Biochemist: The target is Protein preY, mitochondrial.

Target sequence: MVKGGGLMKQVVFNKSLLQYLACPLSKEPLRYCEKSQELVSDAIGVAYPIIDGIPCLKPMRGRIIDSSKAEPSSAK

Starting minibinder: SNSSGVSKKMLFLVILSNIEGVAEVEPETKEVRKAKKKVKSLMKIIKGKKDKELTKDIANQILKLVEKYFPNDKVKKKDILVLINS

Structural biologist: Every structure and binding effect here is a computer prediction, not a measurement.

Biochemist: The first mutant carries L13D, I15V, E20D and F70L. Binder Leu13 rests on target Ile54, Glu20 forms a salt bridge with target Lys58, and the other two only graze the target.

Structural biologist: It is predicted to be strongly deleterious. Asp20 keeps the bridge but loses the packing, while Asp13 puts a charge against hydrophobic Ile54, probably a poor match. The starting design remains the running best.

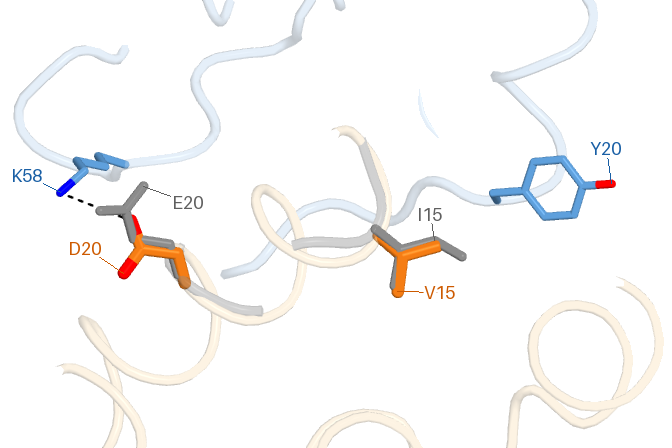
E20D and I15V near target Tyr20 and Lys58, with old side chains gray, new ones orange and target residues blue. Each close-up shows one of several predicted models, with close polar atoms joined by dashes; the discussion ignores those that don't recur across predictions.

Biochemist: What about V14A, S17A, V82I and S86Q? Val14 contacts target Leu17, Leu21 and Pro55, and binder Ser17 hydrogen-bonds to Pro55's backbone. The others make no steady contact.

Structural biologist: These are predicted to be beneficial, and become the running best. Ala14 still reaches target Leu17 and Pro55, while Ala17 only brushes the surface. Small, helix-favoring alanines may let the helix settle better, though no substitution is isolated.

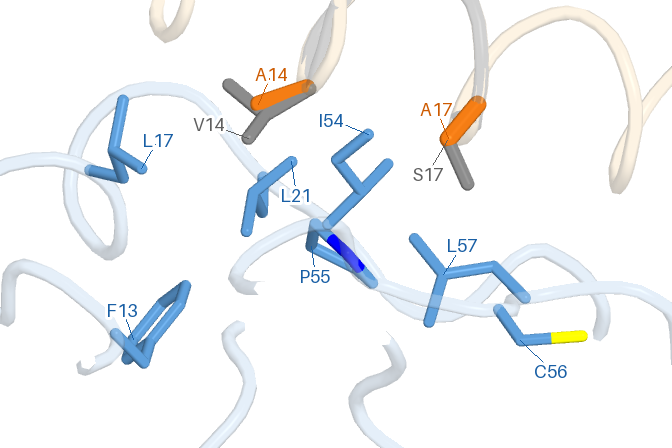
V14A and S17A beside target Leu17, Leu21 and Pro55.

Biochemist: Next come N18E, E24D, K47I and F70A. Asn18 lies against target Leu21 and Leu57 and hydrogen-bonds to Ala22's backbone; binder Glu24 touches target Lys58.

Structural biologist: The predicted effect is strongly negative, with no reliable binding mode. Glutamate lacks asparagine's hydrogen-bond donor and may bury a charge between the leucines.

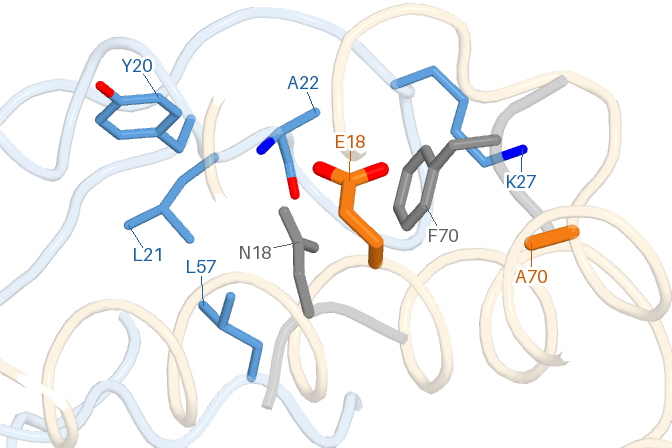
N18E and F70A overlaid on the earlier pose, near target Leu21, Ala22 and Lys27.

Biochemist: And N18E with M10Y, E24R and V75Q? Met10 sits on target Gly53, and Val75 on target Tyr20.

Structural biologist: They are expected to hurt badly. The binder docks differently, with Tyr10 on target Ala22 and Lys27, and Glu18 on target Ile54. Losing the Asn18 anchor may contribute.

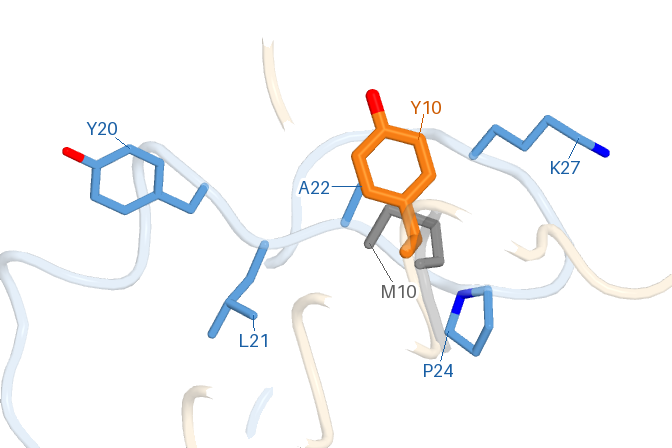
M10Y near target Ala22 and Lys27, with the old binder overlaid on the new pose.

Biochemist: Consider A14V, E28D, F70P and I84L. Of these, only Ala14 has firm contacts, with target Leu17 and Pro55.

Structural biologist: That is predicted to diminish binding. Val14 adds target Phe13 and Leu21, but binder Lys76 and Asp79 lose their hydrogen bonds to target Tyr20, which may outweigh the gain.

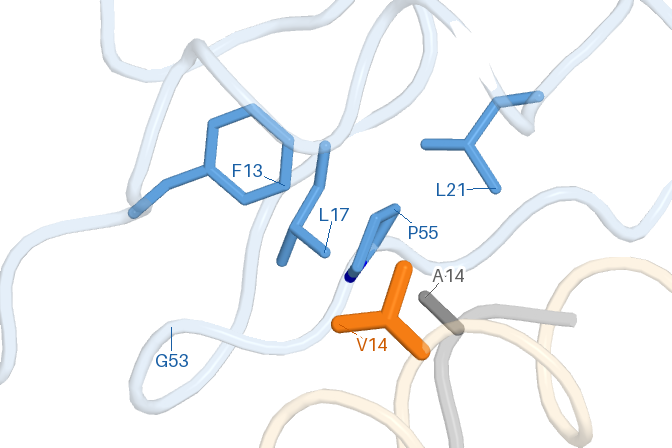
A14V among target Phe13, Leu17, Leu21 and Pro55.

Biochemist: How do I15F, G21L, F70A and K76T fare? Gly21 skims target Pro24 and Leu57 to Pro59, while binder Lys76 bonds to the backbone of target Tyr20.

Structural biologist: They are predicted to be severely damaging, and no convincing complex emerges. Leucine may not fit where glycine lets the helix approach closely.

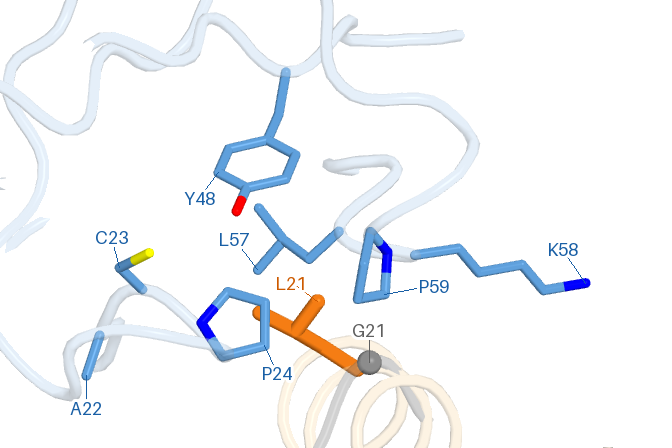
G21L overlaid on the earlier pose, near target Pro24, Leu57 and Pro59.

Biochemist: Take L13Y, A17R, F70K and V75I. Leu13 and, lightly, Ala17 meet target Ile54; binder Val75 meets target Tyr20.

Structural biologist: A large negative effect is predicted. Tyr13 and Arg17 both lean on Ile54, while binder Lys76 and Asp79 lose their bonds to target Tyr20. The added bulk may displace the binder.

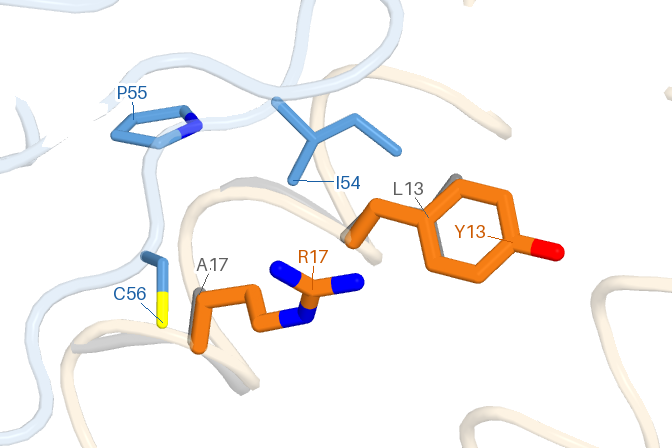
A17R and L13Y beside target Ile54 and Pro55.

Biochemist: What of V6L, L13I, A17V and F70Y? Val6 contacts target Asn14 and Leu17, and binder Leu13 and Ala17 still face target Ile54.

Structural biologist: This mutant is expected to hurt considerably. Leu6 shifts toward target Tyr20 and Val17 presses on target Pro55 and Leu57, while binder Ala14 loses Pro55. Valine may prop the helix away.

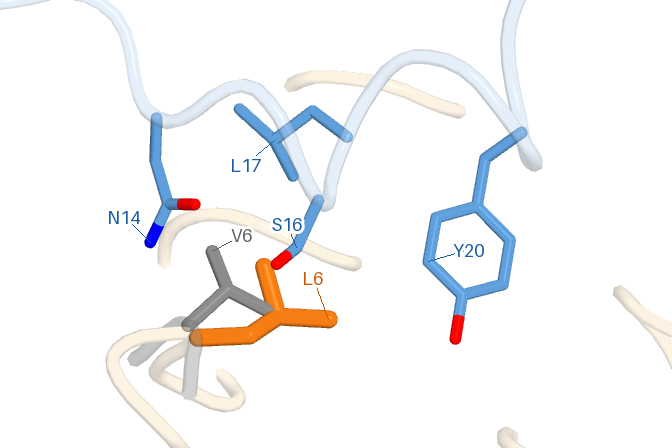
V6L near target Asn14, Leu17 and Tyr20.

Biochemist: Suppose A14V and E28D come with D79N and L81A. Ala14 touches target Leu17 and Pro55, and binder Asp79 hydrogen-bonds to target Tyr20.

Structural biologist: The combination is predicted to be deleterious. Asn79 keeps the bond and Val14 gains target Leu21, but binder Met10 leaves target Gly53. Valine may again be too large, although E28D accompanies it both times.

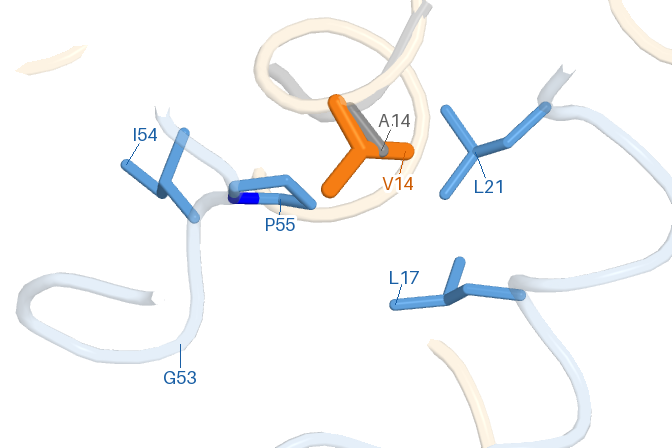
A14V near target Leu17, Leu21 and Pro55.

Biochemist: Now E20W, G21Q, V22Q and V75Y. Glu20 pairs with target Lys58, Gly21 skims the same area, Val22 touches target Pro24, and Val75 target Tyr20.

Structural biologist: Binding is predicted to diminish sharply, with no dependable pose. Tryptophan cannot form the salt bridge, and glutamine probably crowds the glycine's spot.

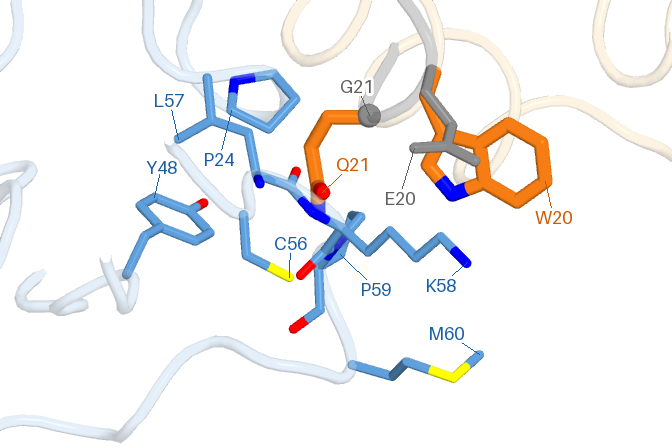
G21Q and E20W overlaid on the earlier pose, near target Pro24, Leu57 and Lys58.

Biochemist: What happens with A14V, A17S, I45K and D79T? Both alanines face target Pro55, and Asp79 bonds to target Tyr20.

Structural biologist: The predicted effect is negative. Ser17 recovers its bond to Pro55's backbone, but Thr79 touches Tyr20 without bonding, and binder Gly5 loses its bond to target Asn14. The result fits a preference for the alanines.

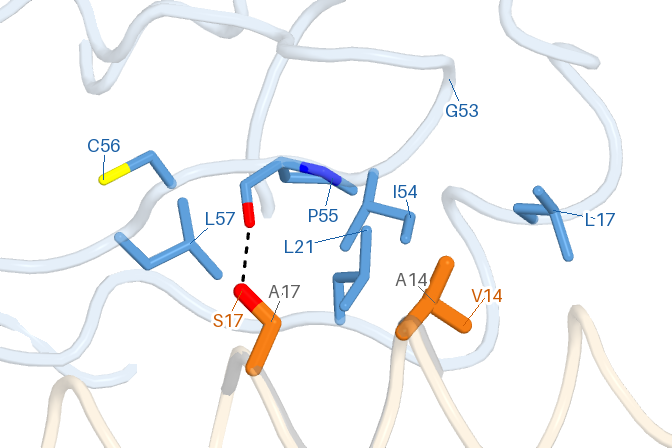
A14V and A17S beside target Leu17, Leu21 and Pro55.

Biochemist: And V6I, V25T, K50S and K78R? Val6 lies on target Asn14 and Leu17, Val25 on target Leu25 and Pro59, and neither lysine makes steady contact.

Structural biologist: They are predicted to be advantageous, giving a new running best. Ile6 covers target Ser16 and Leu17, and Thr25 target Pro24 and Leu25. These modest shifts don't clearly explain the gain.

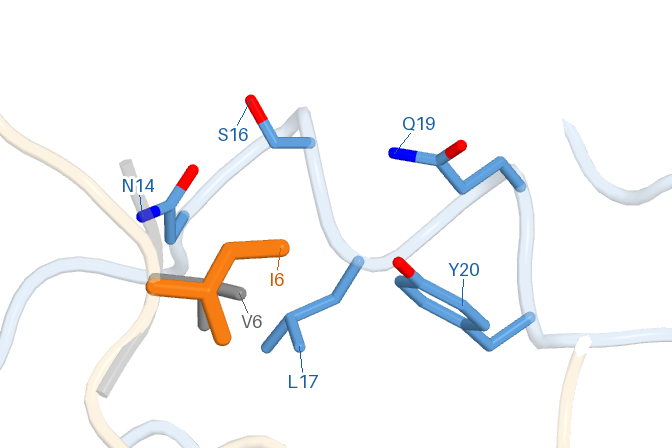
V6I near target Asn14, Ser16 and Leu17.

Biochemist: Then F70L, K76R, D79T and L81F. Lys76 and Asp79 both hydrogen-bond to target Tyr20; the other two have no steady partner.

Structural biologist: This set is predicted to boost binding and carries forward as the running best. Arg76 lets go, but Thr79 now bonds to Tyr20's backbone. Binder Pro71 gains target Ala22 and Lys27, and binder Leu11 gains target Leu17. F70L and D79T each appeared in a losing mutant, so the benefit probably depends on their context.

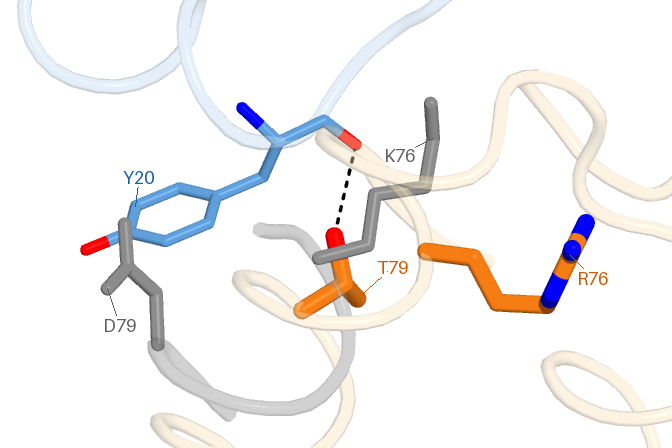
D79T and K76R beside target Tyr20, with the old binder overlaid on the new pose.

Biochemist: What about L11F, A14H, A17T and T79I? Leu11 touches target Leu17 and Tyr20, the alanines face target Pro55, and Thr79 bonds to Tyr20.

Structural biologist: They are expected to hurt. His14 makes broader contact, including a bond to target Gly53's backbone, but Ile79 loses Tyr20. Losing threonine's hydroxyl may cost more than histidine adds.

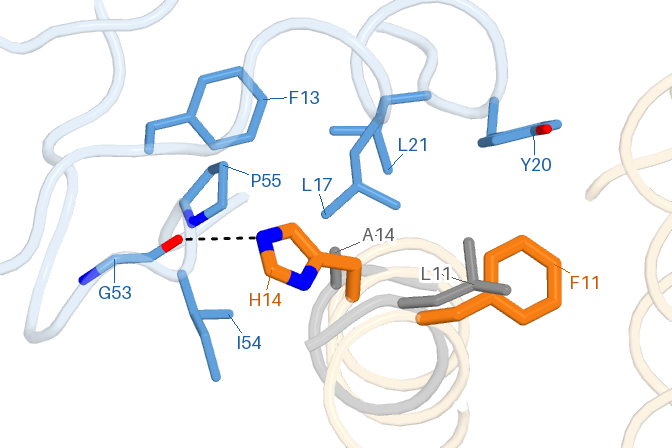
A14H and L11F near target Leu17, Tyr20, Gly53 and Pro55.

Biochemist: Consider N18Q, G21E, K47Y and T79V. Asn18 and Thr79 bond to the target backbone at Ala22 and Tyr20 respectively, and Gly21 lies near target Lys58.

Structural biologist: These are predicted to be highly damaging, even though Gln18 bonds to both backbone sites and Glu21 forms a salt bridge with Lys58. Val79 cannot make threonine's bond, and binder Met10, Leu11 and Glu20 lose packing, perhaps because Glu21 wedges the helix outward.

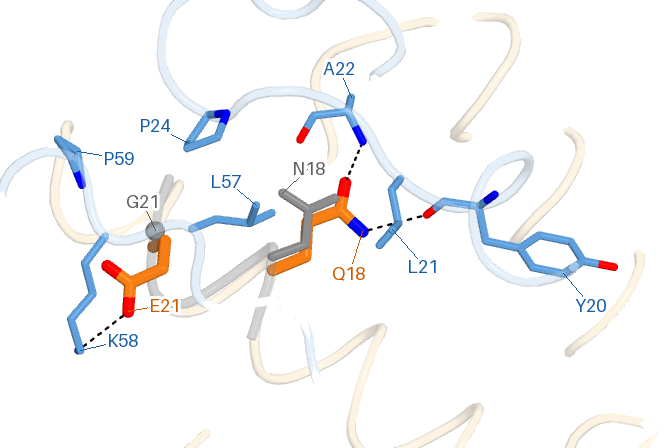
N18Q and G21E near target Tyr20, Ala22, Leu57 and Lys58.

Biochemist: Next are A17T, E24K, R78P and I82E. Ala17 grazes target Pro55 and Glu24 touches target Pro59. Arg78 now bonds to target Gln19's backbone, and Ile82 rests on target Tyr20.

Structural biologist: The predicted effect is strongly negative. Lys24 brings a like charge near target Lys58, Pro78 loses the bond and may distort its helix, and Glu82 scarcely reaches Tyr20. Any of these could contribute.

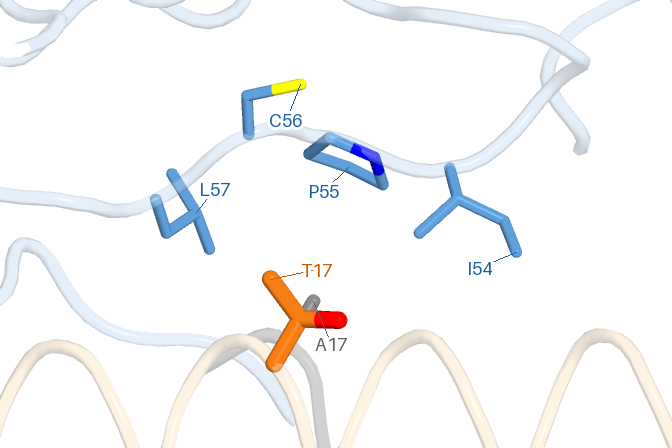
A17T beside target Ile54, Pro55 and Leu57.

Biochemist: How about G5I, I6V, M10D and N18H? Gly5 brushes target Asn14, Ile6 touches target Ser16 and Leu17, Met10 target Gly53, and Asn18 bonds to target Ala22.

Structural biologist: The mutant is predicted to be neutral, so the running best stands. His18 bonds to the backbone of target Tyr20 and Ala22 and still meets both leucines, while Asp10 makes little contact. Gains and losses may cancel.

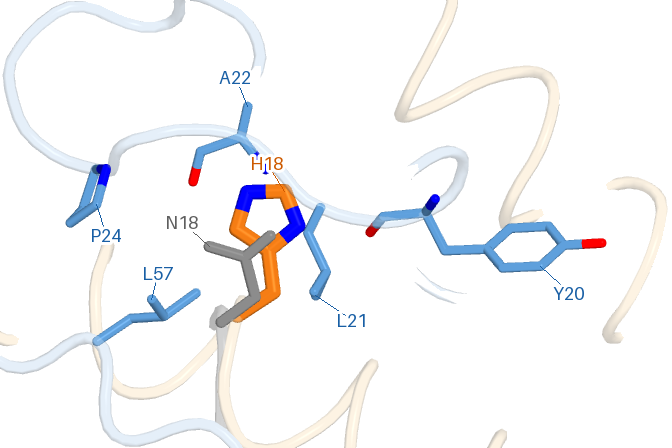
N18H near target Tyr20, Leu21, Ala22 and Leu57.

Biochemist: And M10I, L11Y, A17H and V75A? Met10 touches target Gly53, Leu11 target Leu17 and Tyr20, Ala17 grazes target Pro55, and Val75 lies on target Tyr20 and Leu21.

Structural biologist: They are predicted to be very deleterious. Ala75 keeps its partners, but Tyr11 loses Tyr20, binder Ala14 loses Pro55, and Arg78 loses its bond to target Gln19. The bulk of Tyr11 and His17 may lift the helix.

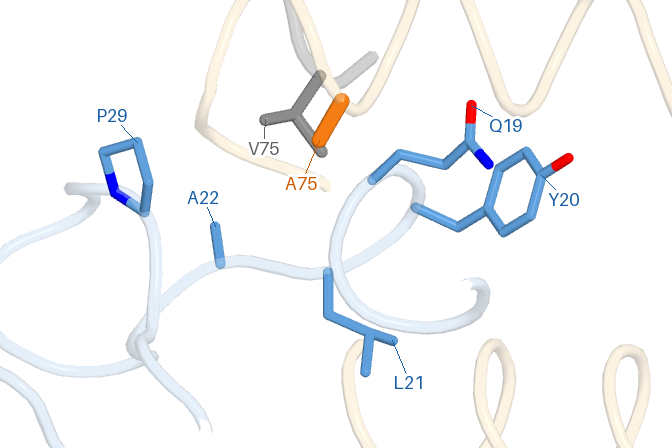
V75A near target Tyr20 and Leu21.

Biochemist: Which design comes out best overall?

Structural biologist: The one combining V14A, S17A, V82I and S86Q; V6I, V25T, K50S and K78R; and F70L, K76R, D79T and L81F. It has a confidently modelled interface and is predicted to bind far better than the start.

Final sequence: SNSSGISKKMLFLAILANIEGVAETEPETKEVRKAKKKVKSLMKIIKGKSDKELTKDIANQILKLVEKYLPNDKVRKRTIFILINQ

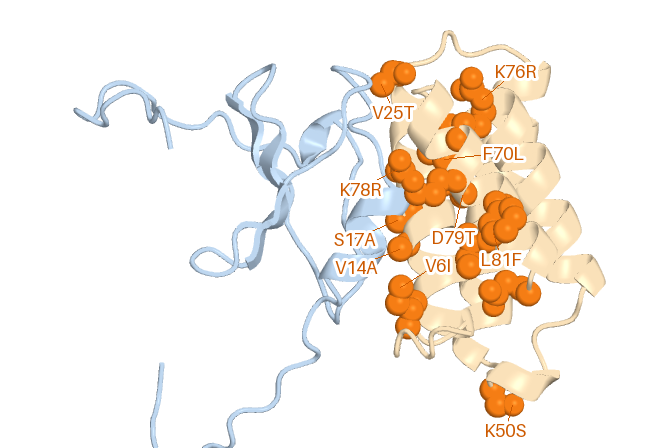
The final complex, with the target pale blue, the binder pale orange and side chains that differ from the start as orange spheres.

Biochemist: What does this target want from a binder?

Structural biologist: The predictions favor a close-fitting first helix, with aliphatic Leu11 and Leu13 against target Leu17, Tyr20 and Ile54, and small residues at binder positions 14, 17 and 21. Binder position 18 suits an uncharged hydrogen-bond donor for target Ala22's backbone, asparagine or perhaps histidine, and Glu20 complements target Lys58. On the fourth helix, Val75, Arg78, Thr79 and Ile82 gather around target Tyr20, with the arginine and threonine bonding to the target backbone.

The predictions disfavor bulk at binder positions 14, 17 and 21, acids at 13 or 18, positive charge at 24, and purely hydrophobic replacements for Thr79. Since substitutions always come in groups, each preference is an inference, and extra contacts alone do not ensure better predicted binding.